Biochemist: The target is a bacterial protein of the PspA/IM30 family, with this sequence: MSDLDKMRKKVRKLQLRAAIAKMALQDLVEGLPGKWADIQEVAEKTQAVNAELDVAKRELASMKNLG

The starting binder is an antibody Fv: VH: EVQLVESGGGLVQPGGSLRLSCAASGFTFSDYFMNWVRQAPGKGLEWVGEIRTKAKSYTTHYAESVKGRFTISRDDSKNSLYLQMNSLKTEDTAVYYCARDFSLGPPVGGYGGDDNPWGQGTTVTVSS VL: DIVMTQTPLSLSVTPGQPASISCKSSQSVSRAGFLIYLNWVLQKPGQSPQRLIYEADMQSSGVPDRFSGSGSGTDFTLKISRVEAEDVGVYYCMQSFKDGTFGQGTKLEIK

The predicted pose of the binder on its target:
Amino acid sequence: MSDLDKMRKKVRKLQLRAAIAKMALQDLVEGLPGKWADIQEVAEKTQAVNAELDVAKRELASMKNLG
Amino acid sequence: EVQLVESGGGLVQPGGSLRLSCAASGFTFSDYFMNWVRQAPGKGLEWVGEIRTKAKSYTTHYAESVKGRFTISRDDSKNSLYLQMNSLKTEDTAVYYCARDFSLGPPVGGYGGDDNPWGQGTTVTVSS
Amino acid sequence: DIVMTQTPLSLSVTPGQPASISCKSSQSVSRAGFLIYLNWVLQKPGQSPQRLIYEADMQSSGVPDRFSGSGSGTDFTLKISRVEAEDVGVYYCMQSFKDGTFGQGTKLEIK
Repeated sequence: MSDLDKMRKKVRKLQLRAAIAKMALQDLVEGLPGKWADIQEVAEKTQAVNAELDVAKRELASMKNLG
Repeated sequence: EVQLVESGGGLVQPGGSLRLSCAASGFTFSDYFMNWVRQAPGKGLEWVGEIRTKAKSYTTHYAESVKGRFTISRDDSKNSLYLQMNSLKTEDTAVYYCARDFSLGPPVGGYGGDDNPWGQGTTVTVSS
Repeated sequence: DIVMTQTPLSLSVTPGQPASISCKSSQSVSRAGFLIYLNWVLQKPGQSPQRLIYEADMQSSGVPDRFSGSGSGTDFTLKISRVEAEDVGVYYCMQSFKDGTFGQGTKLEIK
């Protein structure tokens, strides 16, 4: 598998994780106030996955520009 | 380069005390939970404990086998992690590793390189 | 404590053949459906441990494509698609959901 294909797969996996994190935030909001103790952790992890996705997208764009 | 270097191991009698250090470099140490993990001769890996970040009030957690006897601390200004071991027992004989947080992937804005560094370990021998 | 149970505890593999290691936790190590606190760690002979997989299926940096993780809830699997001589060592699953716990280890040897 090429490095470009490997990066494309990583971006797609991260996009799915980001979408699932968004759904988890929506579910958390619907579960308030009872789920209040989960807010910080869900938010921090959602931020982390989106930041990882952003870095992966930038790397992918950089790899495409070598051609 | 990301590095963790343990030091302070040695030979100590049962009931004695020893303080281990872990010097970190090549990453923003203060952003990460840190762990101590040990491995007795011929045995598997055993988690010893963790210390969290300033944002998490530096809270610590310990394996039941060491609770009350071991204390984890950190000095973010010196990029250093510590393990104070008191009331040592022969079963504490092991190689002690420090390791960066297992709960997170690569840090925000710092992806690349070794994302879960471990040190080379320092050997503690508790023997009469 | 969350108990992590690995099977098999020992595995002898012909080079080029696949290998699979199972890890079961005594309770869920996931939160909110996507926060999976499951790691795979390899210790090669005479070396410090190194993480292969984080969050059940994400490869750590520099880890070859032949290593893959899967699973959720309490059941997790590490697969090596084609074992190489350099893959010899002891493989541990490790949960970081609540305090840390390692599995017993699976020793991989070349047949």

What is the site like?

Structural biologist: It is almost entirely helical, with charged and nonpolar side chains interspersed. All structures and binding effects here are computed predictions, with no laboratory measurement behind them. HC and LC mark the binder's heavy and light chains, each numbered sequentially.

Biochemist: How do you rate HC Pro106Gly/LC Arg31Asn, in CDR-H3 and CDR-L1?

Structural biologist: The starting design has no reliable placement on the target, so I can't assign either residue a partner. The pair is most likely harmful to predicted binding. The mutant's placement is also uncertain, leaving no contacts to explain the decline.

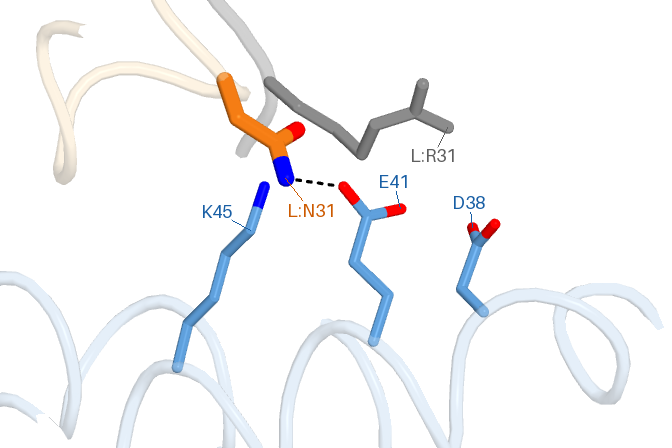
LC Arg31Asn, with the old side chain gray, the new one orange, and target Asp38, Glu41 and Lys45 blue. Here and below, any dashes link polar atoms that lie close in one sampled model; the description keeps to bonds found in a majority of the models.

Biochemist: I'm worried HC Leu104His might wreck binding. Should I be?

Structural biologist: This CDR-H3 leucine has no dependable contacts either. No, the replacement seems to leave predicted binding alone. Histidine doesn't settle the binder into position, and we stay with the starting design.

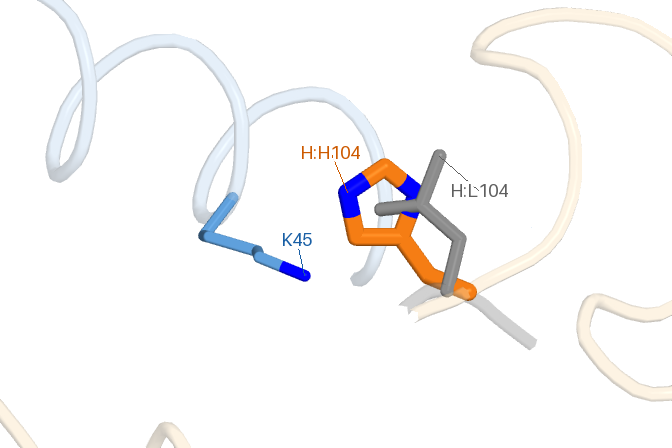
HC Leu104His, shown with target Lys45.

Biochemist: Give me a call on HC Leu104Asn/HC Gly113Arg/LC Leu35Ile: keep, cut, or indifferent?

Structural biologist: These CDR-H3 and CDR-L1 positions begin without defined partners. Keep; predicted binding improves greatly, making this the best design so far. HC Arg113 forms a salt bridge with target Glu52, while LC Ile35 rests against target Lys45, which HC Asn104 just grazes. A charge pair plus nonpolar packing may anchor the binder, though this mutant can't apportion the credit.

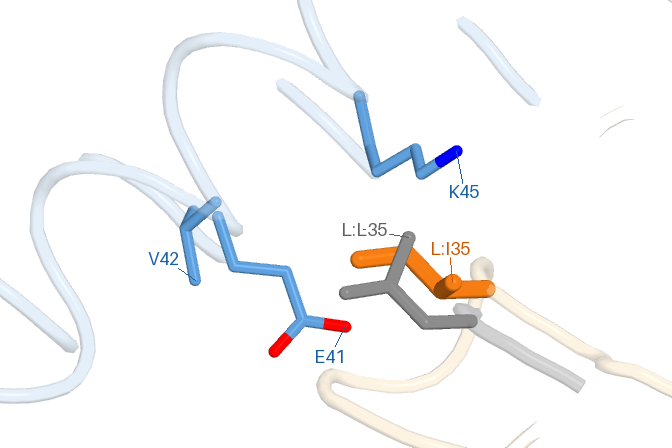
LC Leu35Ile, with target Glu41, Val42 and Lys45.

Biochemist: With LC Ile35Leu, reverting the residue against target Lys45, is the binder stronger or weaker?

Structural biologist: Weaker, by prediction, so isoleucine stays. Leucine still meets the same lysine. I infer that isoleucine's branching near the backbone fits the lysine's hydrocarbon stem better, or steadies the loop.

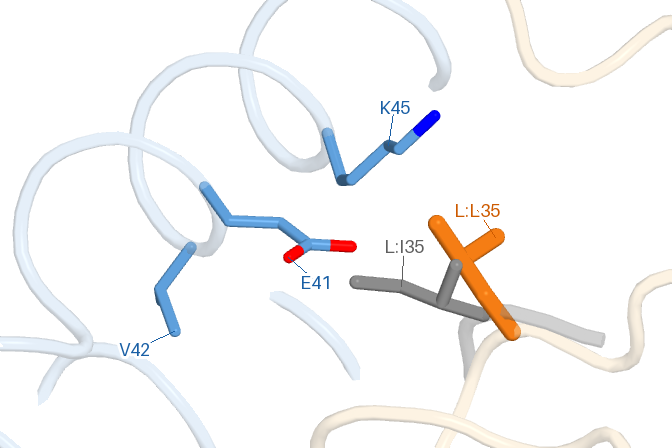
LC Ile35Leu, with target Glu41, Val42 and Lys45.

Biochemist: Does HC Pro107Leu/LC Arg31Leu/LC Met58Ile enhance binding?

Structural biologist: The CDR-H3 proline lies against target Gln47 and Ala48, the arginine pairs with target Asp38 and Glu41, and the CDR-L2 methionine covers target Lys13, Leu14 and Arg17. No, predicted binding falls sharply, and the mutant can't be placed reliably. Removing a positive charge beside two acids is a plausible cause, but any of the three replacements could contribute.

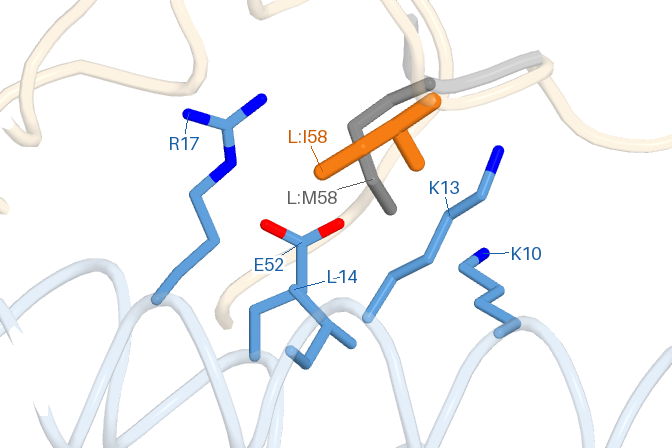
LC Met58Ile, with target Lys10, Lys13, Leu14, Arg17 and Glu52.

Biochemist: How would you rate LC Ala32Val/LC Phe34Ser, both in CDR-L1?

Structural biologist: The alanine brushes target Ile20, Ala24 and Val42; the phenylalanine nestles among target Ile20, Ala21, Ala24, Lys45 and Thr46. Most likely very harmful, with no convincing predicted complex left. Serine probably leaves that largely nonpolar patch unfilled, and valine may crowd its neighbours.

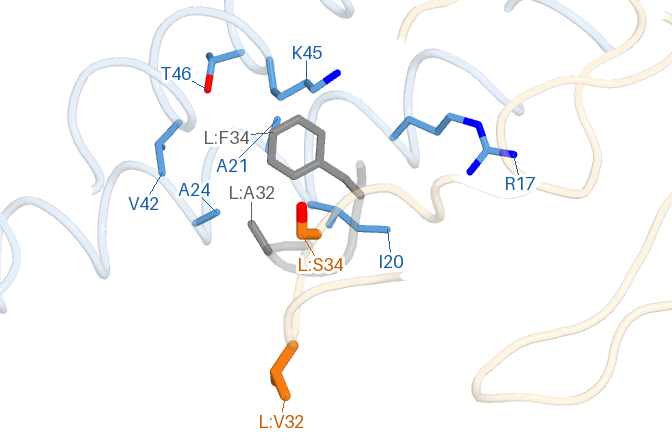
LC Ala32Val/LC Phe34Ser, with target residues including Ile20, Ala21, Ala24 and Val42.

Biochemist: Should I worry that LC Phe97Leu might spoil binding?

Structural biologist: That CDR-L3 phenylalanine makes no consistent contact with the target. No, the replacement is predicted to enhance binding greatly, and it joins the best design so far. Leucine has no steady partner either, although LC Ile35 gains packing against target Glu41. The effect may be indirect, through how the loops sit; the contacts don't explain its size.

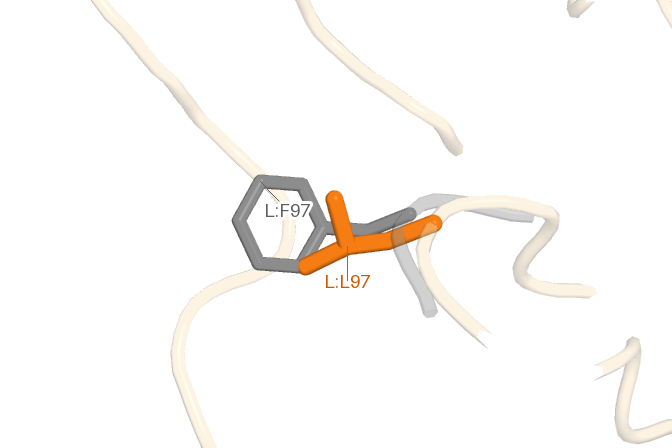
LC Phe97Leu, with no target residue near enough to draw.

Biochemist: Keep, cut, or indifferent on LC Ser30Glu?

Structural biologist: This CDR-L1 serine has no lasting target partner. Cut; modelled binding worsens. Glutamate finds no partner either, and a new backbone hydrogen bond between LC Val63 and target Lys6 hardly accounts for a loss. Perhaps extra negative charge is unwelcome in a loop facing target Asp38 and Glu41.

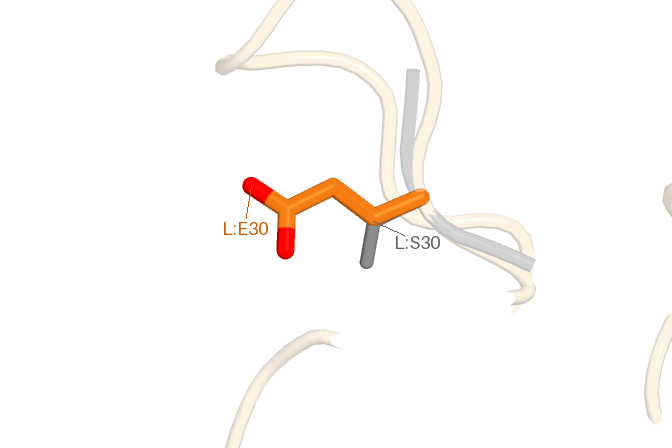
LC Ser30Glu, with no target residue within drawing range.

Biochemist: Would HC Pro107Leu/LC Tyr54Ala give a stronger or weaker binder?

Structural biologist: The proline now contacts target Glu44, Gln47 and Ala48. The tyrosine, a framework residue, leans on target Glu52 and hydrogen-bonds to it. Weaker is the prediction. Leucine meets target Glu52 instead, alanine holds no contact, and HC Tyr111 loses target Val55. Either the missing tyrosine or a rearranged CDR-H3 could be responsible.

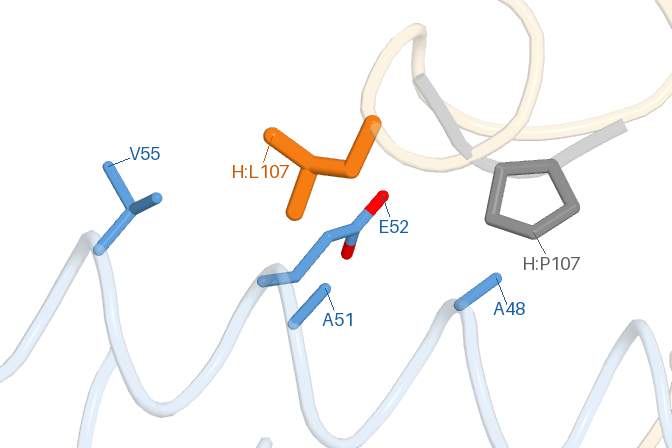
HC Pro107Leu, with the old binder overlaid on the new pose and target Ala48, Ala51, Glu52 and Val55.

Biochemist: Does LC Tyr37Glu/LC Asp57Glu improve binding?

Structural biologist: The CDR-L1 tyrosine hydrogen-bonds to target Glu41 and lies along target Lys45. The CDR-L2 aspartate has a backbone hydrogen bond to target Lys13 and a salt bridge to target Arg17. No, predicted binding is much reduced. LC Glu57 keeps both interactions, whereas LC Glu37 trades the tyrosine's contacts for a salt bridge with target Lys45. HC Ser103 loses its backbone hydrogen bond to that lysine, and LC Arg31 loses its bridge to target Asp38. Apparently a new charge pair can't repay a disturbed network.

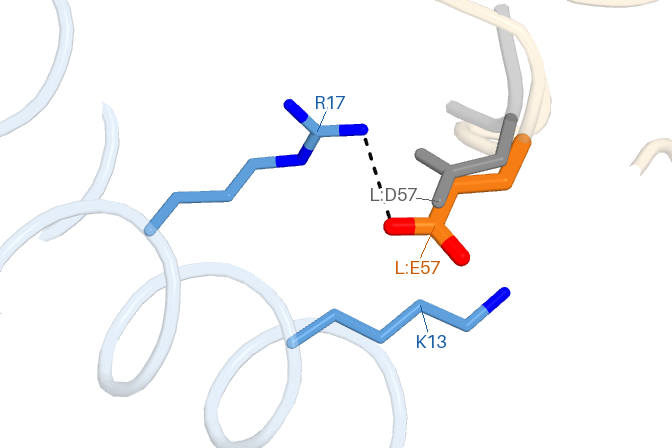
LC Asp57Glu, with target Lys13 and Arg17.

Biochemist: Rate LC Asp57Thr, replacing that same partner of target Lys13 and Arg17.

Structural biologist: Most likely harmful, according to the prediction. Threonine keeps the backbone bond but can't form the salt bridge. LC Glu55 also loses its backbone hydrogen bond to target Arg17, and LC Phe34 loses target Thr46, although HC Pro106 picks up target Glu52. The missing negative charge is the simplest explanation.

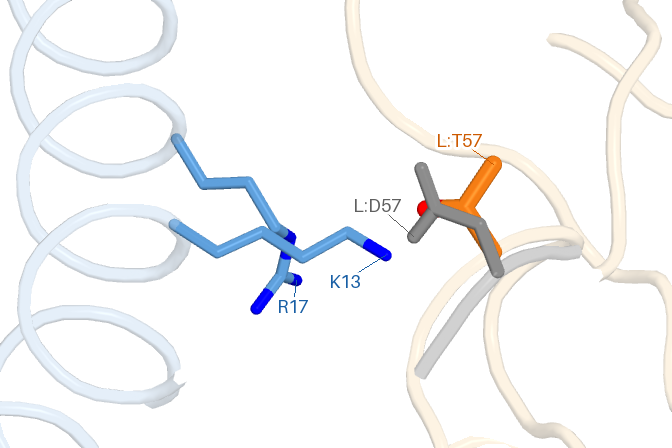
LC Asp57Thr, with target Lys13 and Arg17.

Biochemist: I'm concerned HC Gly110Tyr/LC Arg31Asn/LC Tyr54His might ruin binding. Should I be?

Structural biologist: The CDR-H3 glycine skims target Ala51, Glu52 and Val55, the arginine bridges target Asp38 and Glu41, and the tyrosine holds target Glu52. Yes, binding is predicted to worsen severely, and no trustworthy placement remains. Asparagine lacks the charge, histidine has less reach, and a bulky ring may not fit where glycine sits. I can't separate those effects.

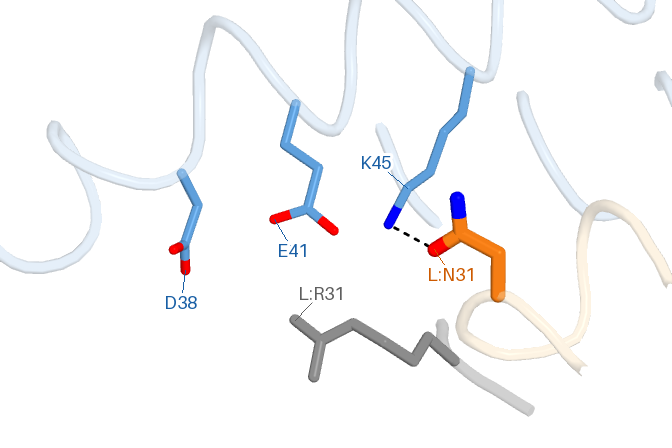
LC Arg31Asn, with target Asp38, Glu41 and Lys45.

Biochemist: What's your call on HC Gly109Asn/LC Met58Phe: keep, cut, or indifferent?

Structural biologist: This CDR-H3 glycine lightly contacts target Ala51 and Val55, while the methionine spans target Lys10, Lys13, Leu14 and Arg17. Keep; computed binding improves, and both enter the best design so far. Asparagine makes the same glancing contacts, phenylalanine retains all but target Lys10, and LC Phe34 gains a backbone hydrogen bond to target Arg17. The rigid ring may suit the leucine and neighbouring hydrocarbon stems, but neither replacement is assessed alone.

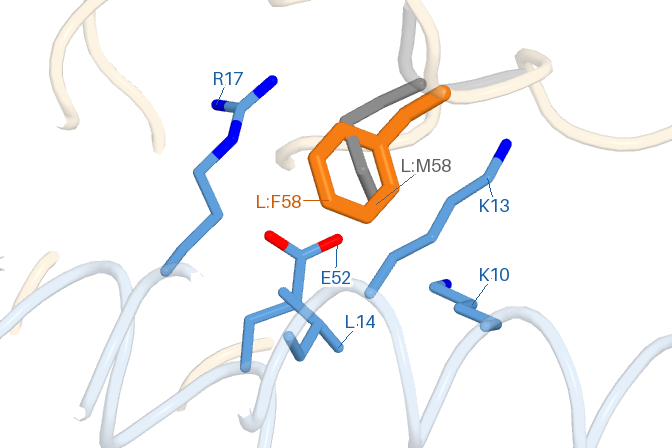
LC Met58Phe, with target Lys10, Lys13, Leu14, Arg17 and Glu52.

Biochemist: Stronger or weaker with LC Tyr54Asn/LC Asp57Trp?

Structural biologist: The tyrosine still engages target Glu52, and the aspartate target Lys13 and Arg17. Far weaker, by prediction, with no dependable bound arrangement. Asparagine is probably too short to stand in for tyrosine, while tryptophan removes a charge and adds considerable bulk.

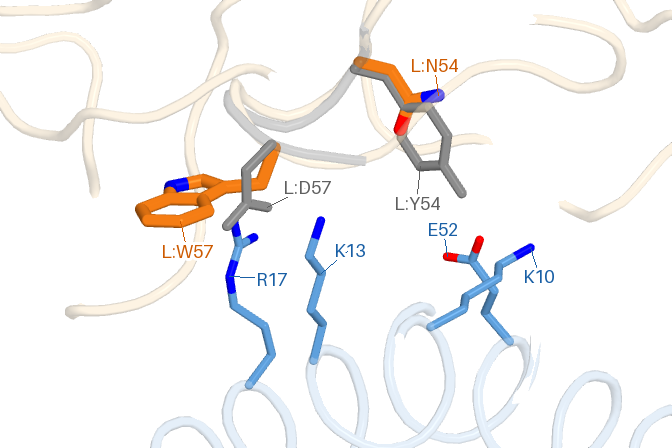
LC Tyr54Asn/LC Asp57Trp, overlaid on the earlier design's pose, with target Lys10, Lys13, Arg17 and Glu52.

Biochemist: Does LC Phe34Pro enhance binding?

Structural biologist: That phenylalanine now touches target Ile20, Ala21, Ala24, Lys45, Thr46 and Val49, besides its backbone bond to target Arg17. No, it greatly reduces predicted binding, and the binder's position becomes uncertain. Proline can't fill the ring's space and may distort the loop. Here the loss traces to this position alone.

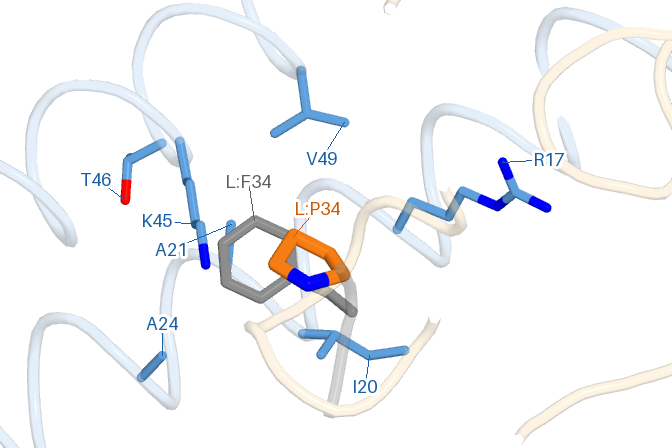
LC Phe34Pro, with target Arg17, Ile20, Ala21, Ala24, Lys45, Thr46 and Val49.

Biochemist: How do you rate LC Asp57Glu by itself, facing target Lys13 and Arg17?

Structural biologist: Most likely neutral for predicted binding, so aspartate stays. Glutamate preserves the backbone bond, packing and salt bridge, and LC Ile36 gains contact with target Arg17. Charge seems to matter more than length. That points to LC Tyr37Glu as the problem in the earlier pair, although the background differs.

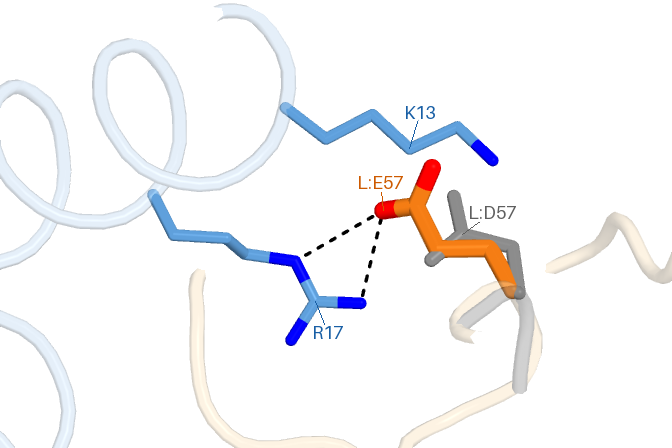
LC Asp57Glu, shown with target Lys13 and Arg17.

Biochemist: Should I worry about binding with HC Pro107Ser/LC Ala32Gly/LC Asp57Ile?

Structural biologist: The proline now only grazes target Gln47 and Ala48, the alanine brushes target Ile20, Ala24 and Val42, and the aspartate holds target Lys13 and Arg17. Yes, predicted binding drops steeply. The binder shifts, leaving serine, glycine and isoleucine in faint contact with target Ala48, Asp27 and Leu16, respectively. HC Tyr111 loses target Val55, HC Arg113 its bridge to target Glu52, and LC Phe34 target Ile20. Losing the acid while loosening two loops may unseat the interface.

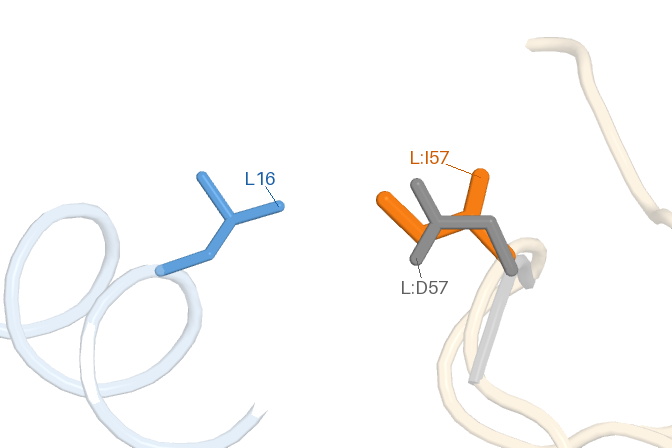
LC Asp57Ile, with the old binder overlaid on the new pose and target Leu16.

Biochemist: Which design comes out best overall?

Structural biologist: The one carrying HC Leu104Asn/Gly109Asn/Gly113Arg and LC Leu35Ile/Met58Phe/Phe97Leu. It is predicted to bind far better than the start, with a confidently modelled interface. Its sequence is: VH: EVQLVESGGGLVQPGGSLRLSCAASGFTFSDYFMNWVRQAPGKGLEWVGEIRTKAKSYTTHYAESVKGRFTISRDDSKNSLYLQMNSLKTEDTAVYYCARDFSNGPPVNGYGRDDNPWGQGTTVTVSS VL: DIVMTQTPLSLSVTPGQPASISCKSSQSVSRAGFIIYLNWVLQKPGQSPQRLIYEADFQSSGVPDRFSGSGSGTDFTLKISRVEAEDVGVYYCMQSLKDGTFGQGTKLEIK

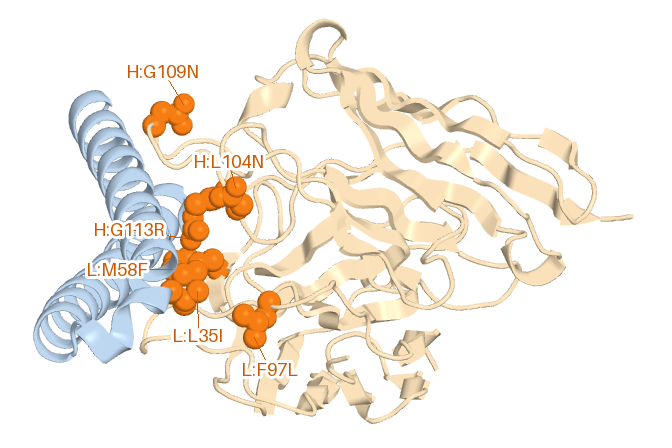
The whole final complex, with the target pale blue, the binder pale orange, and side chains that differ from the start as orange spheres.

Biochemist: So what does this target want from a binder?

Structural biologist: The predictions favor nonpolar packing surrounded by complementary charges. For packing, that means LC Phe34 on the patch around target Ile20, Ala21 and Ala24, isoleucine over leucine at LC 35 against target Lys45, and possibly phenylalanine at LC 58 over target Leu14.

For charge, they favor an acid of either length at LC 57, joining LC Glu55 opposite target Arg17. LC Arg31 answers target Asp38 and Glu41, and HC Arg113 answers target Glu52. LC Tyr37 and LC Tyr54 add hydrogen bonds to target Glu41 and Glu52, respectively. Support for those arginines and tyrosines comes only from combined replacements. HC Lys56 and HC Asp114 also pair with target Glu44 and Lys10, though no mutant probes them.

Leucine is favored over phenylalanine at LC 97, so positions without steady contacts deserve attention too. The predictions argue against removing the LC Phe34 ring or either tyrosine, neutralizing LC 31 or LC 57, and placing glutamate at LC 30 or LC 37. Every mutant replacing HC Pro107 also fares worse, always alongside other changes, so keeping that proline is the cautious choice.